A Minibinder Against an Actinomycete HMA Domain

A histidine lying between two cysteines was the most distinctive residue of the site. It belonged to the target, an HMA domain-containing protein from Actinomycetes; in this family, such a cysteine pair commonly holds a metal ion. The binding partner was a minibinder of 94 residues. All structures and outcomes here were computed rather than measured, with each change in binding reflecting how a predictive model judged that mutant's interface.

Target sequence: MRTNYTVTGMTCGHCAAAITEEVSEIGGVSAVKVDHEAGSMVVTSDAVVDQSAIDAALSEAGDYTAVPV

Starting binder sequence: SPPFLSAETLRIMRRFAALTGGRYDERDLRRISPETARRAREIFIELLRAEEMPEDYIYQQLRGFDPDDPESRARLVRRMIREMRRMLREAAQQ

Predicted complex (target, then binder):
């Protein structure tokens, strides 16, 4: 399944790379596409990913937040 | 385009390895002293600048650093390892 997020705090492609790496570590996640210019993230996963896991991954990547669209 | 890391970047990575003893286990990271973490922070800034990262990205990686908080110290080093691993992967793929 694919879940869309609005991501706040991204300023460059390095932000997108950091977020991609951290969110990809979440169990059940198979693909992550981040667009820093659009402020968006698309997560492909087996099931809906708990928001707490998304929040933890973004905290690890930097000062970013993601809310489902 | 040729895949490489500059001699400066490699020197900085070696300084980090010497500082941490090459130990990246989560338990080892949480035992890093405040003074070692402060030095790691300075090395991290040098690394990101050597690789010409934007200053606002560098600030974001370092914001909220608290050398008295073991989780903050461990997070700093984990971010550094992530950046170094990505740099090495990209150099090898080019």
């Amino acid at each position: 399944m694919r879940t869309n997020y609005t991501v706040t705090g991204m300023t460059c492609g390095h932000c997108a790379a950091a977020i991609t790496e951290e969110v990809s570590e979440i169990g059940g996640v198979s693909a992550v596409k981040v667009d820093h210019e659009a402020g968006s993230m698309v997560v492909t996963s087996d099931a809906v990913v708990d928001q707490s896991a998304i929040d933890a991954a973004l905290s690890e990547a930097g000062d970013y937040t993601a809310v489902p669209v | 385009s040729p895949p490489f890391l500059s001699a400066e970047t490699l020197r900085i990575m070696r300084r980090f390895a010497a500082l941490t003893g090459g130990r990246y286990d989560e338990r080892d990271l949480r035992r890093i002293s405040p003074e070692t973490a402060r030095r790691a922070r300075e090395i991290f800034i040098e690394l990101l600048r050597a690789e010409e990262m934007p200053e606002d990205y560098i600030y974001q990686q370092l914001r909220g650093f608290d050398p008295d908080d073991p989780e903050s110290r461990a997070r700093l080093v984990r971010r550094m390892i992530r950046e170094m691993r990505r740099m090495l992967r990209e150099a090898a793929q080019q």

The binder's fourth helix and its flanking loops faced the target's C12, H14 and C15, along with the nearby D63 and Y64. Its fifth helix presented a row of arginines to a surface bearing the target's E21, E22 and E60. Each mutant was made from, and compared with, the best design up to that point, called the parent sequence.

1. The first replacement was D to G at position 56, in the fourth helix, where the aspartate rested against the target's T11. The predicted outcome for engagement of the target was essentially no change, and the parent sequence was kept. Glycine only grazed T11, suggesting that this contact had contributed little.

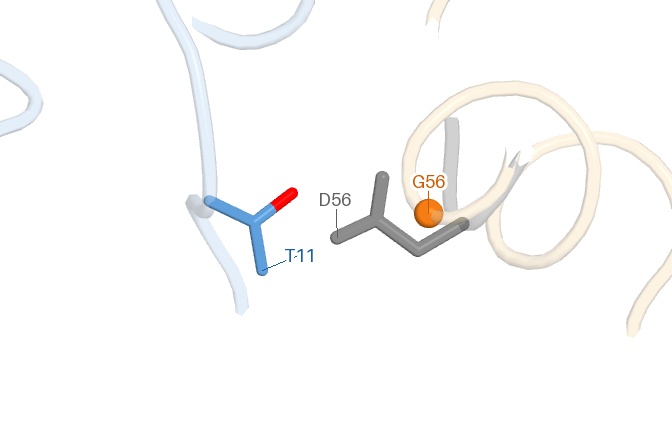
D to G at position 56 beside the target's T11, with the old side chain in gray, the new one in orange and target residues in blue. The close-ups each come from a single predicted structure, whose polar contacts are dashed; a bond that most other predictions lack is treated as absent in the text.

2. R to N at position 79, in the fifth helix, altered a residue that hydrogen-bonded to the backbone of the target's S59 and E60. The mutant was predicted to be far less potent at binding and was set aside. It could not be placed reliably on the target. Asparagine can donate hydrogen bonds, but it probably lacked the reach and positive charge that suited arginine to these backbone oxygens.

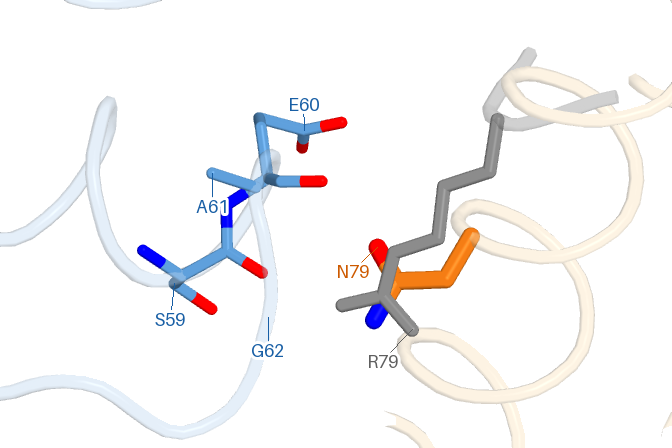
R to N at position 79, with the target's S59, E60, A61 and G62.

3. L to I at position 62 changed a fourth-helix residue that had no lasting contact with the target. Predicted binding held, and the parent sequence stayed. Isoleucine likewise made no lasting contact. The binder's Q60 lost its backbone hydrogen bond and packing with the target's D63, apparently at little cost.

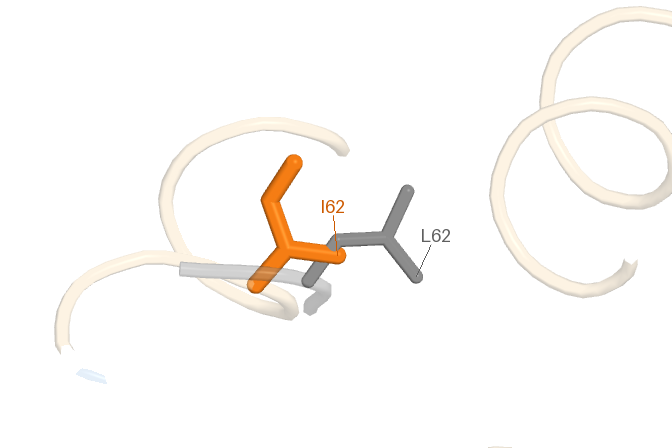
L to I at position 62, with no target residue near enough to be drawn.

4. Next came Q to W at position 61, where the fourth-helix glutamine hydrogen-bonded to the backbone of the target's A61. This hurt predicted binding and was not retained. The mutant's placement was uncertain, but a bulky, rigid indole plausibly could not reproduce the bond made by a slender, flexible amide.

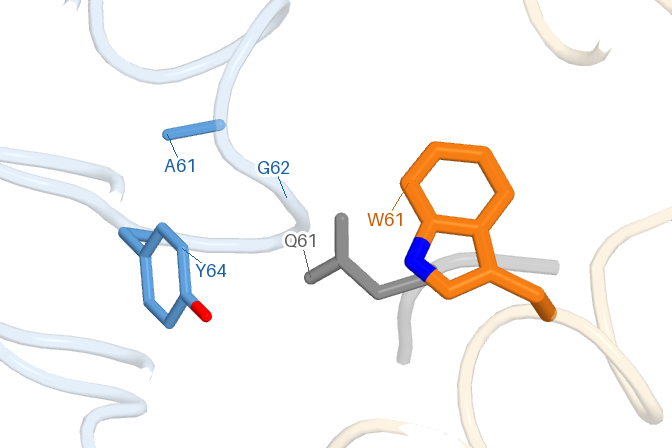
Q to W at position 61, with the target's A61, G62 and Y64.

5. This mutant combined M to V at position 53 with V to A at position 77. The loop methionine lay against the target's H14, while the fifth-helix valine had no persistent target contact. The computed outcome was an improvement, and the mutant became the parent sequence. V53 still met H14, and A77 stayed out of the interface. The binder's P54 lost contact with the target's C12, and its Q60 lost both bond and packing with the target's D63. These contacts did not explain the gain, and neither replacement could be credited alone.

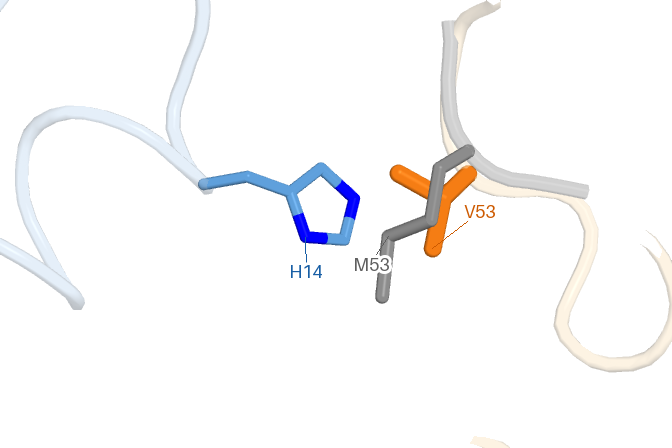
M to V at position 53, with the target's H14.

6. R to F at position 79 put an aromatic ring in place of the arginine bonded to the backbone of the target's S59 and E60. The mutant was expected to be much less potent than its parent and was dropped. No dependable binding arrangement emerged. Phenylalanine has neither charge nor a side-chain hydrogen-bond donor, so size alone seemed unable to stand in for arginine.

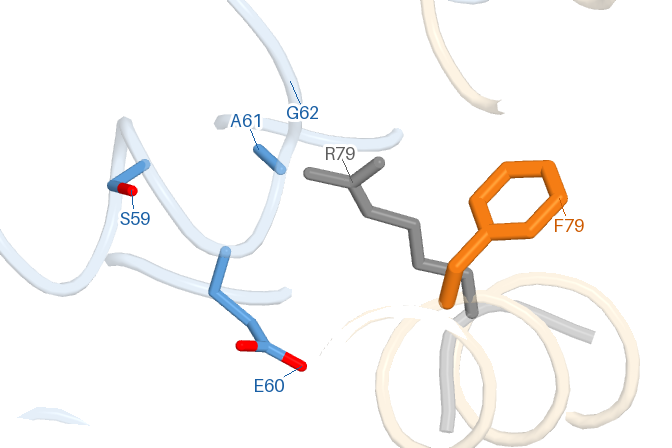
R to F at position 79, laid onto the earlier design's pose, with the target's S59, E60, A61 and G62.

7. Q to L at position 60 was paired with R to K at position 63. In this parent, the fourth-helix glutamine hydrogen-bonded to the target's G9 backbone and to Y64, against which it also lay; the loop arginine formed a salt bridge with the target's D63. Modelled binding held roughly steady, and neither replacement was kept. Leucine remained against Y64 without the hydrogen bonds, and lysine preserved the salt bridge. The glutamine's bonds therefore appeared dispensable, although opposing effects of the two replacements could not be excluded.

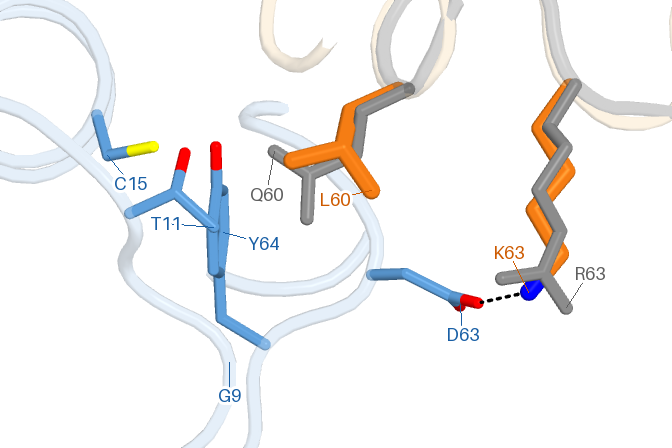
Q to L at position 60 and R to K at position 63, with the target's G9, T11, C15, D63 and Y64.

8. Q to N at position 60 shortened that same glutamine, which reached the target's G9 and Y64, by one methylene group. It helped predicted binding greatly, and the mutant became the parent sequence. Asparagine hydrogen-bonded to the backbone of the target's D63 and nestled against D63 and Y64. The starting glutamine had also made such contacts, so the advantage may have come from a shorter, less flexible amide holding them more easily.

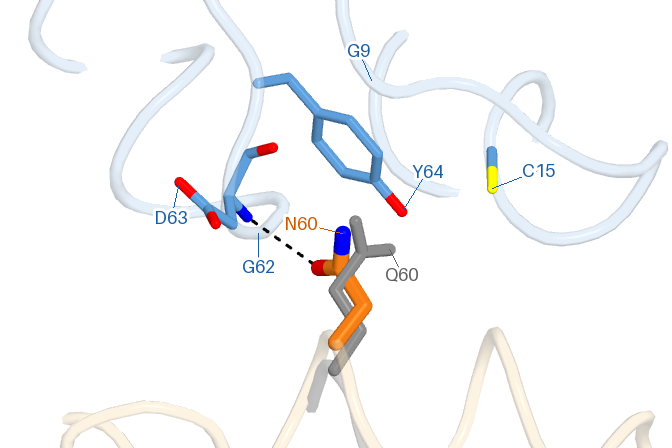
Q to N at position 60, with the target's G9, C15, G62, D63 and Y64.

9. P to D at position 54 replaced a loop proline that leaned on the target's H14. The predicted outcome for engagement was a loss, and proline was retained. Aspartate gave up the H14 contact and merely brushed the target's C12. Proline had probably supplied both a nonpolar surface for the histidine ring and stiffness for the loop.

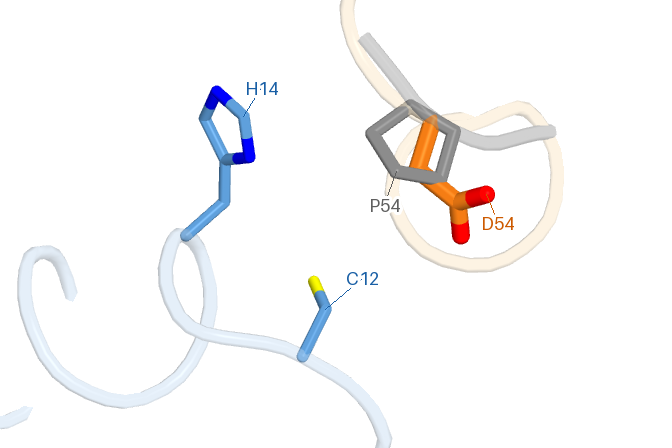
P to D at position 54, with the target's C12 and H14.

10. R to T at position 82 and R to Q at position 86 were made together in the fifth helix. R82 lay across the target's A18, E21 and A61, formed a salt bridge with its E22, and bonded to the backbone of its E60 and A61. R86 touched the target's A17 and paired with its E21. The mutant was predicted to be far less potent and was discarded. Its position on the target was unresolved. Removing long cations from an acidic surface was the likely cause, though the loss could not be divided between them.

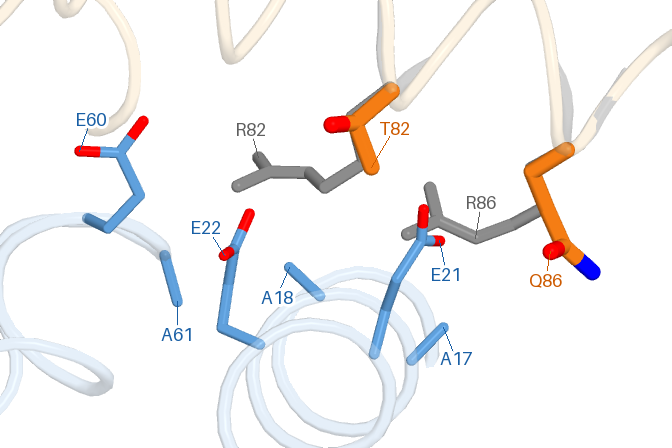
R to T at position 82 and R to Q at position 86, laid onto the earlier design's pose, with the target's A17, A18, E21, E22, E60 and A61.

11. Y to I at position 57 changed the fourth-helix residue that covered the target's C12, H14 and C15. Computed binding worsened sharply, and tyrosine stayed. The mutant found no reliable seat on the target. A broad, flat ring probably suited the polarizable sulfurs and the histidine in a way that a short, branched side chain could not.

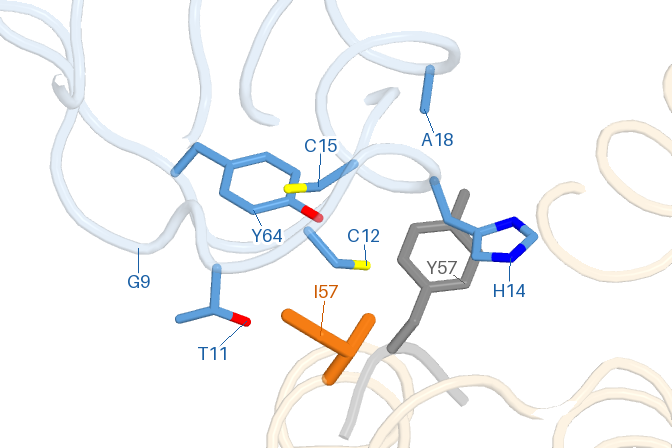
Y to I at position 57, with the target's G9, T11, C12, H14, C15, A18 and Y64.

12. The next replacement was R to K at position 75, a fifth-helix residue that by then only skimmed the target's S59 and E60. It made little difference to predicted binding and was not adopted. Lysine hydrogen-bonded to the target's S59, and the binder's P54 regained contact with the target's C12. These added contacts evidently counted for little.

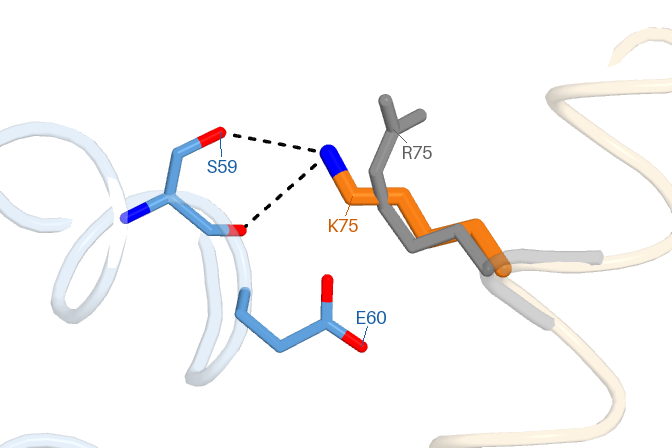
R to K at position 75, with the target's S59 and E60.

13. N to E at position 60 replaced the asparagine that bonded to the target's D63 backbone and lay against D63 and Y64. The modelled outcome was a large loss, so asparagine remained. Glutamate made only glancing contact with the target's G9, T11, D63 and Y64. It cannot ordinarily donate a hydrogen bond, but neither could the leucine tolerated in mutant 7, so repulsion from the target's D63 was the likelier explanation.

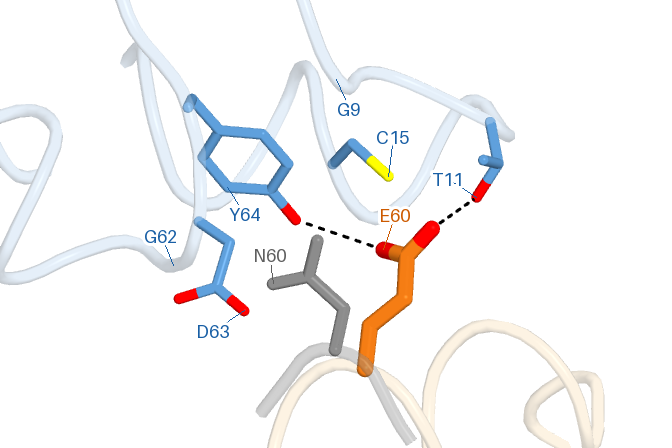
N to E at position 60, with the target's G9, T11, C15, G62, D63 and Y64.

14. Y to D at position 59 altered a fourth-helix residue with no sustained target contact. The mutant was predicted to be more potent at binding and became the parent sequence. Aspartate made no sustained contact either, so the interface offered no explanation; an indirect effect on the binder's own structure was possible.

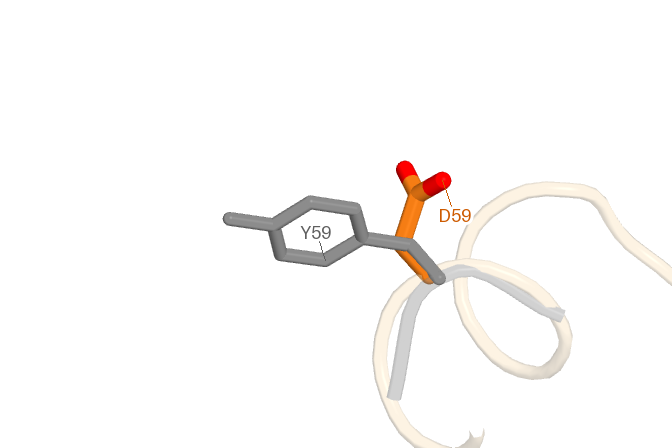
Y to D at position 59, with no target residue near enough to be drawn.

15. V to H at position 53 was combined with R to Q at position 75. The valine rested on the target's H14, and the arginine lightly touched its S59 and E60. Predicted binding worsened greatly, and both replacements were rejected. H53 kept the H14 contact and added a hydrogen bond to it, while Q75 bonded to the target's S59 backbone and to E60. The binder's R86, however, lost its salt bridge with the target's E21. That loss, or the reduced positive charge, may have outweighed the new bonds, but neither replacement could be singled out.

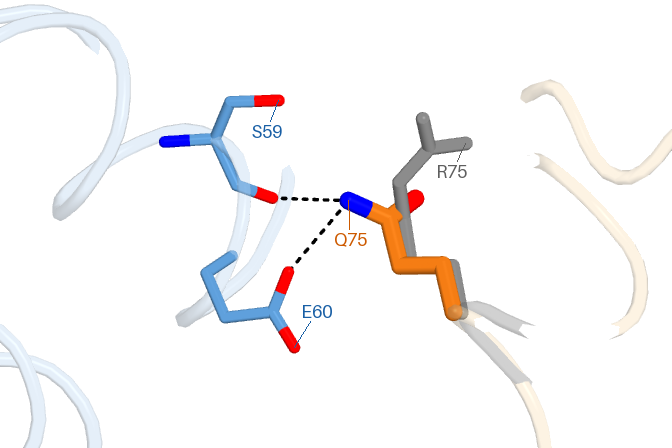
R to Q at position 75, with the target's S59 and E60.

16. R to F at position 79 was tested in the newer parent sequence, where the arginine still bonded to the backbone of the target's S59 and E60. It severely hurt computed binding and was not kept. Again the complex could not be modelled with confidence, suggesting that the gains made elsewhere had not relieved the dependence on this arginine.

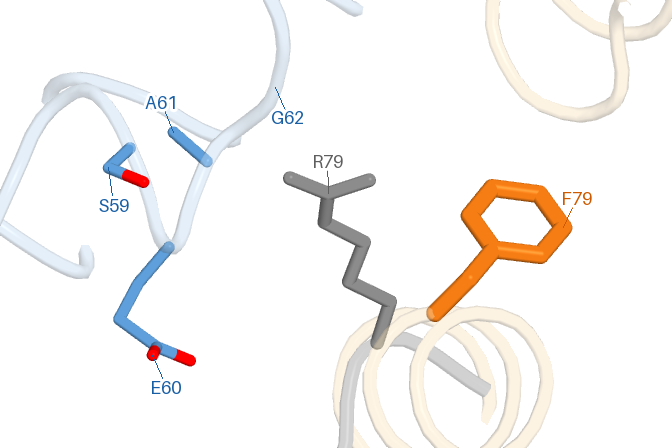
R to F at position 79, with the target's S59, E60, A61 and G62.

17. R to Q at position 63 changed the loop residue that lay against the target's D63 and formed a salt bridge with it. The predicted outcome was a loss, and the parent sequence stood. Glutamine still touched D63 and hydrogen-bonded to it, but the ion pair was gone. Since the lysine-bearing mutant 7 had kept that pair and held its ground, positive charge appeared to be what mattered.

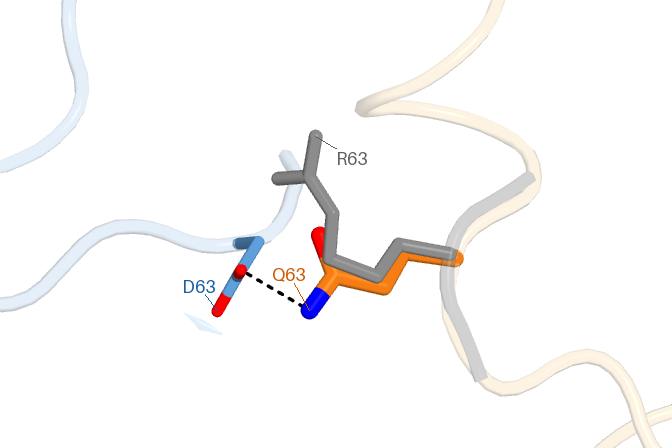
R to Q at position 63, with the target's D63.

The best design was mutant 14, which carried M to V at position 53, Y to D at position 59, Q to N at position 60 and V to A at position 77. Its interface was modelled with confidence, and its predicted binding was far better than that of the starting design.

Final binder sequence: SPPFLSAETLRIMRRFAALTGGRYDERDLRRISPETARRAREIFIELLRAEEVPEDYIDNQLRGFDPDDPESRARLARRMIREMRRMLREAAQQ

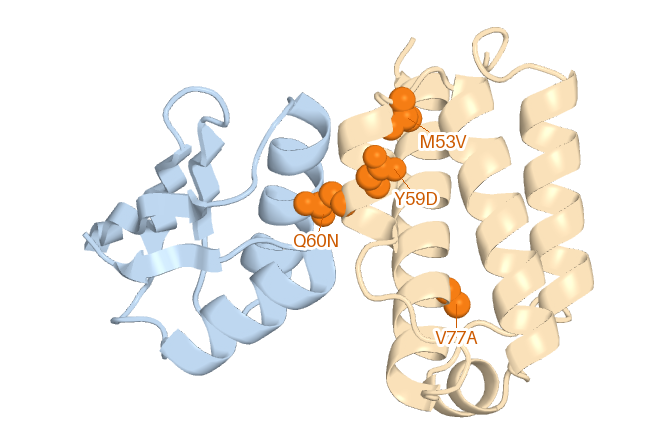
The final complex, with the target in pale blue, the binder in pale orange and the side chains that differ from the start as orange spheres.

Against the target's C12, H14 and C15, the predictions favored an aromatic ring at binder position 57, with compact nonpolar neighbors, P54 and V53, beside H14. Near the target's D63 and Y64 they favored a short, neutral amide at position 60 and a cation at position 63. Glutamine was preferred to tryptophan at position 61, facing the target's A61 backbone.

Along the acidic face, the predictions favored long, positively charged side chains: R79 for the backbone of the target's S59 and E60, and R82 and R86, tested only together, for its E21 and E22. The binder's R78 and R89 also formed salt bridges but were never varied. Positions 56, 62 and 75 each tolerated a replacement, and gains could arise away from the interface, as at position 59. The changes to avoid were an acid at position 54 or 60, loss of the ring at position 57, and removal of the central arginines' charge, while extra hydrogen bonds alone were no guarantee of better predicted binding.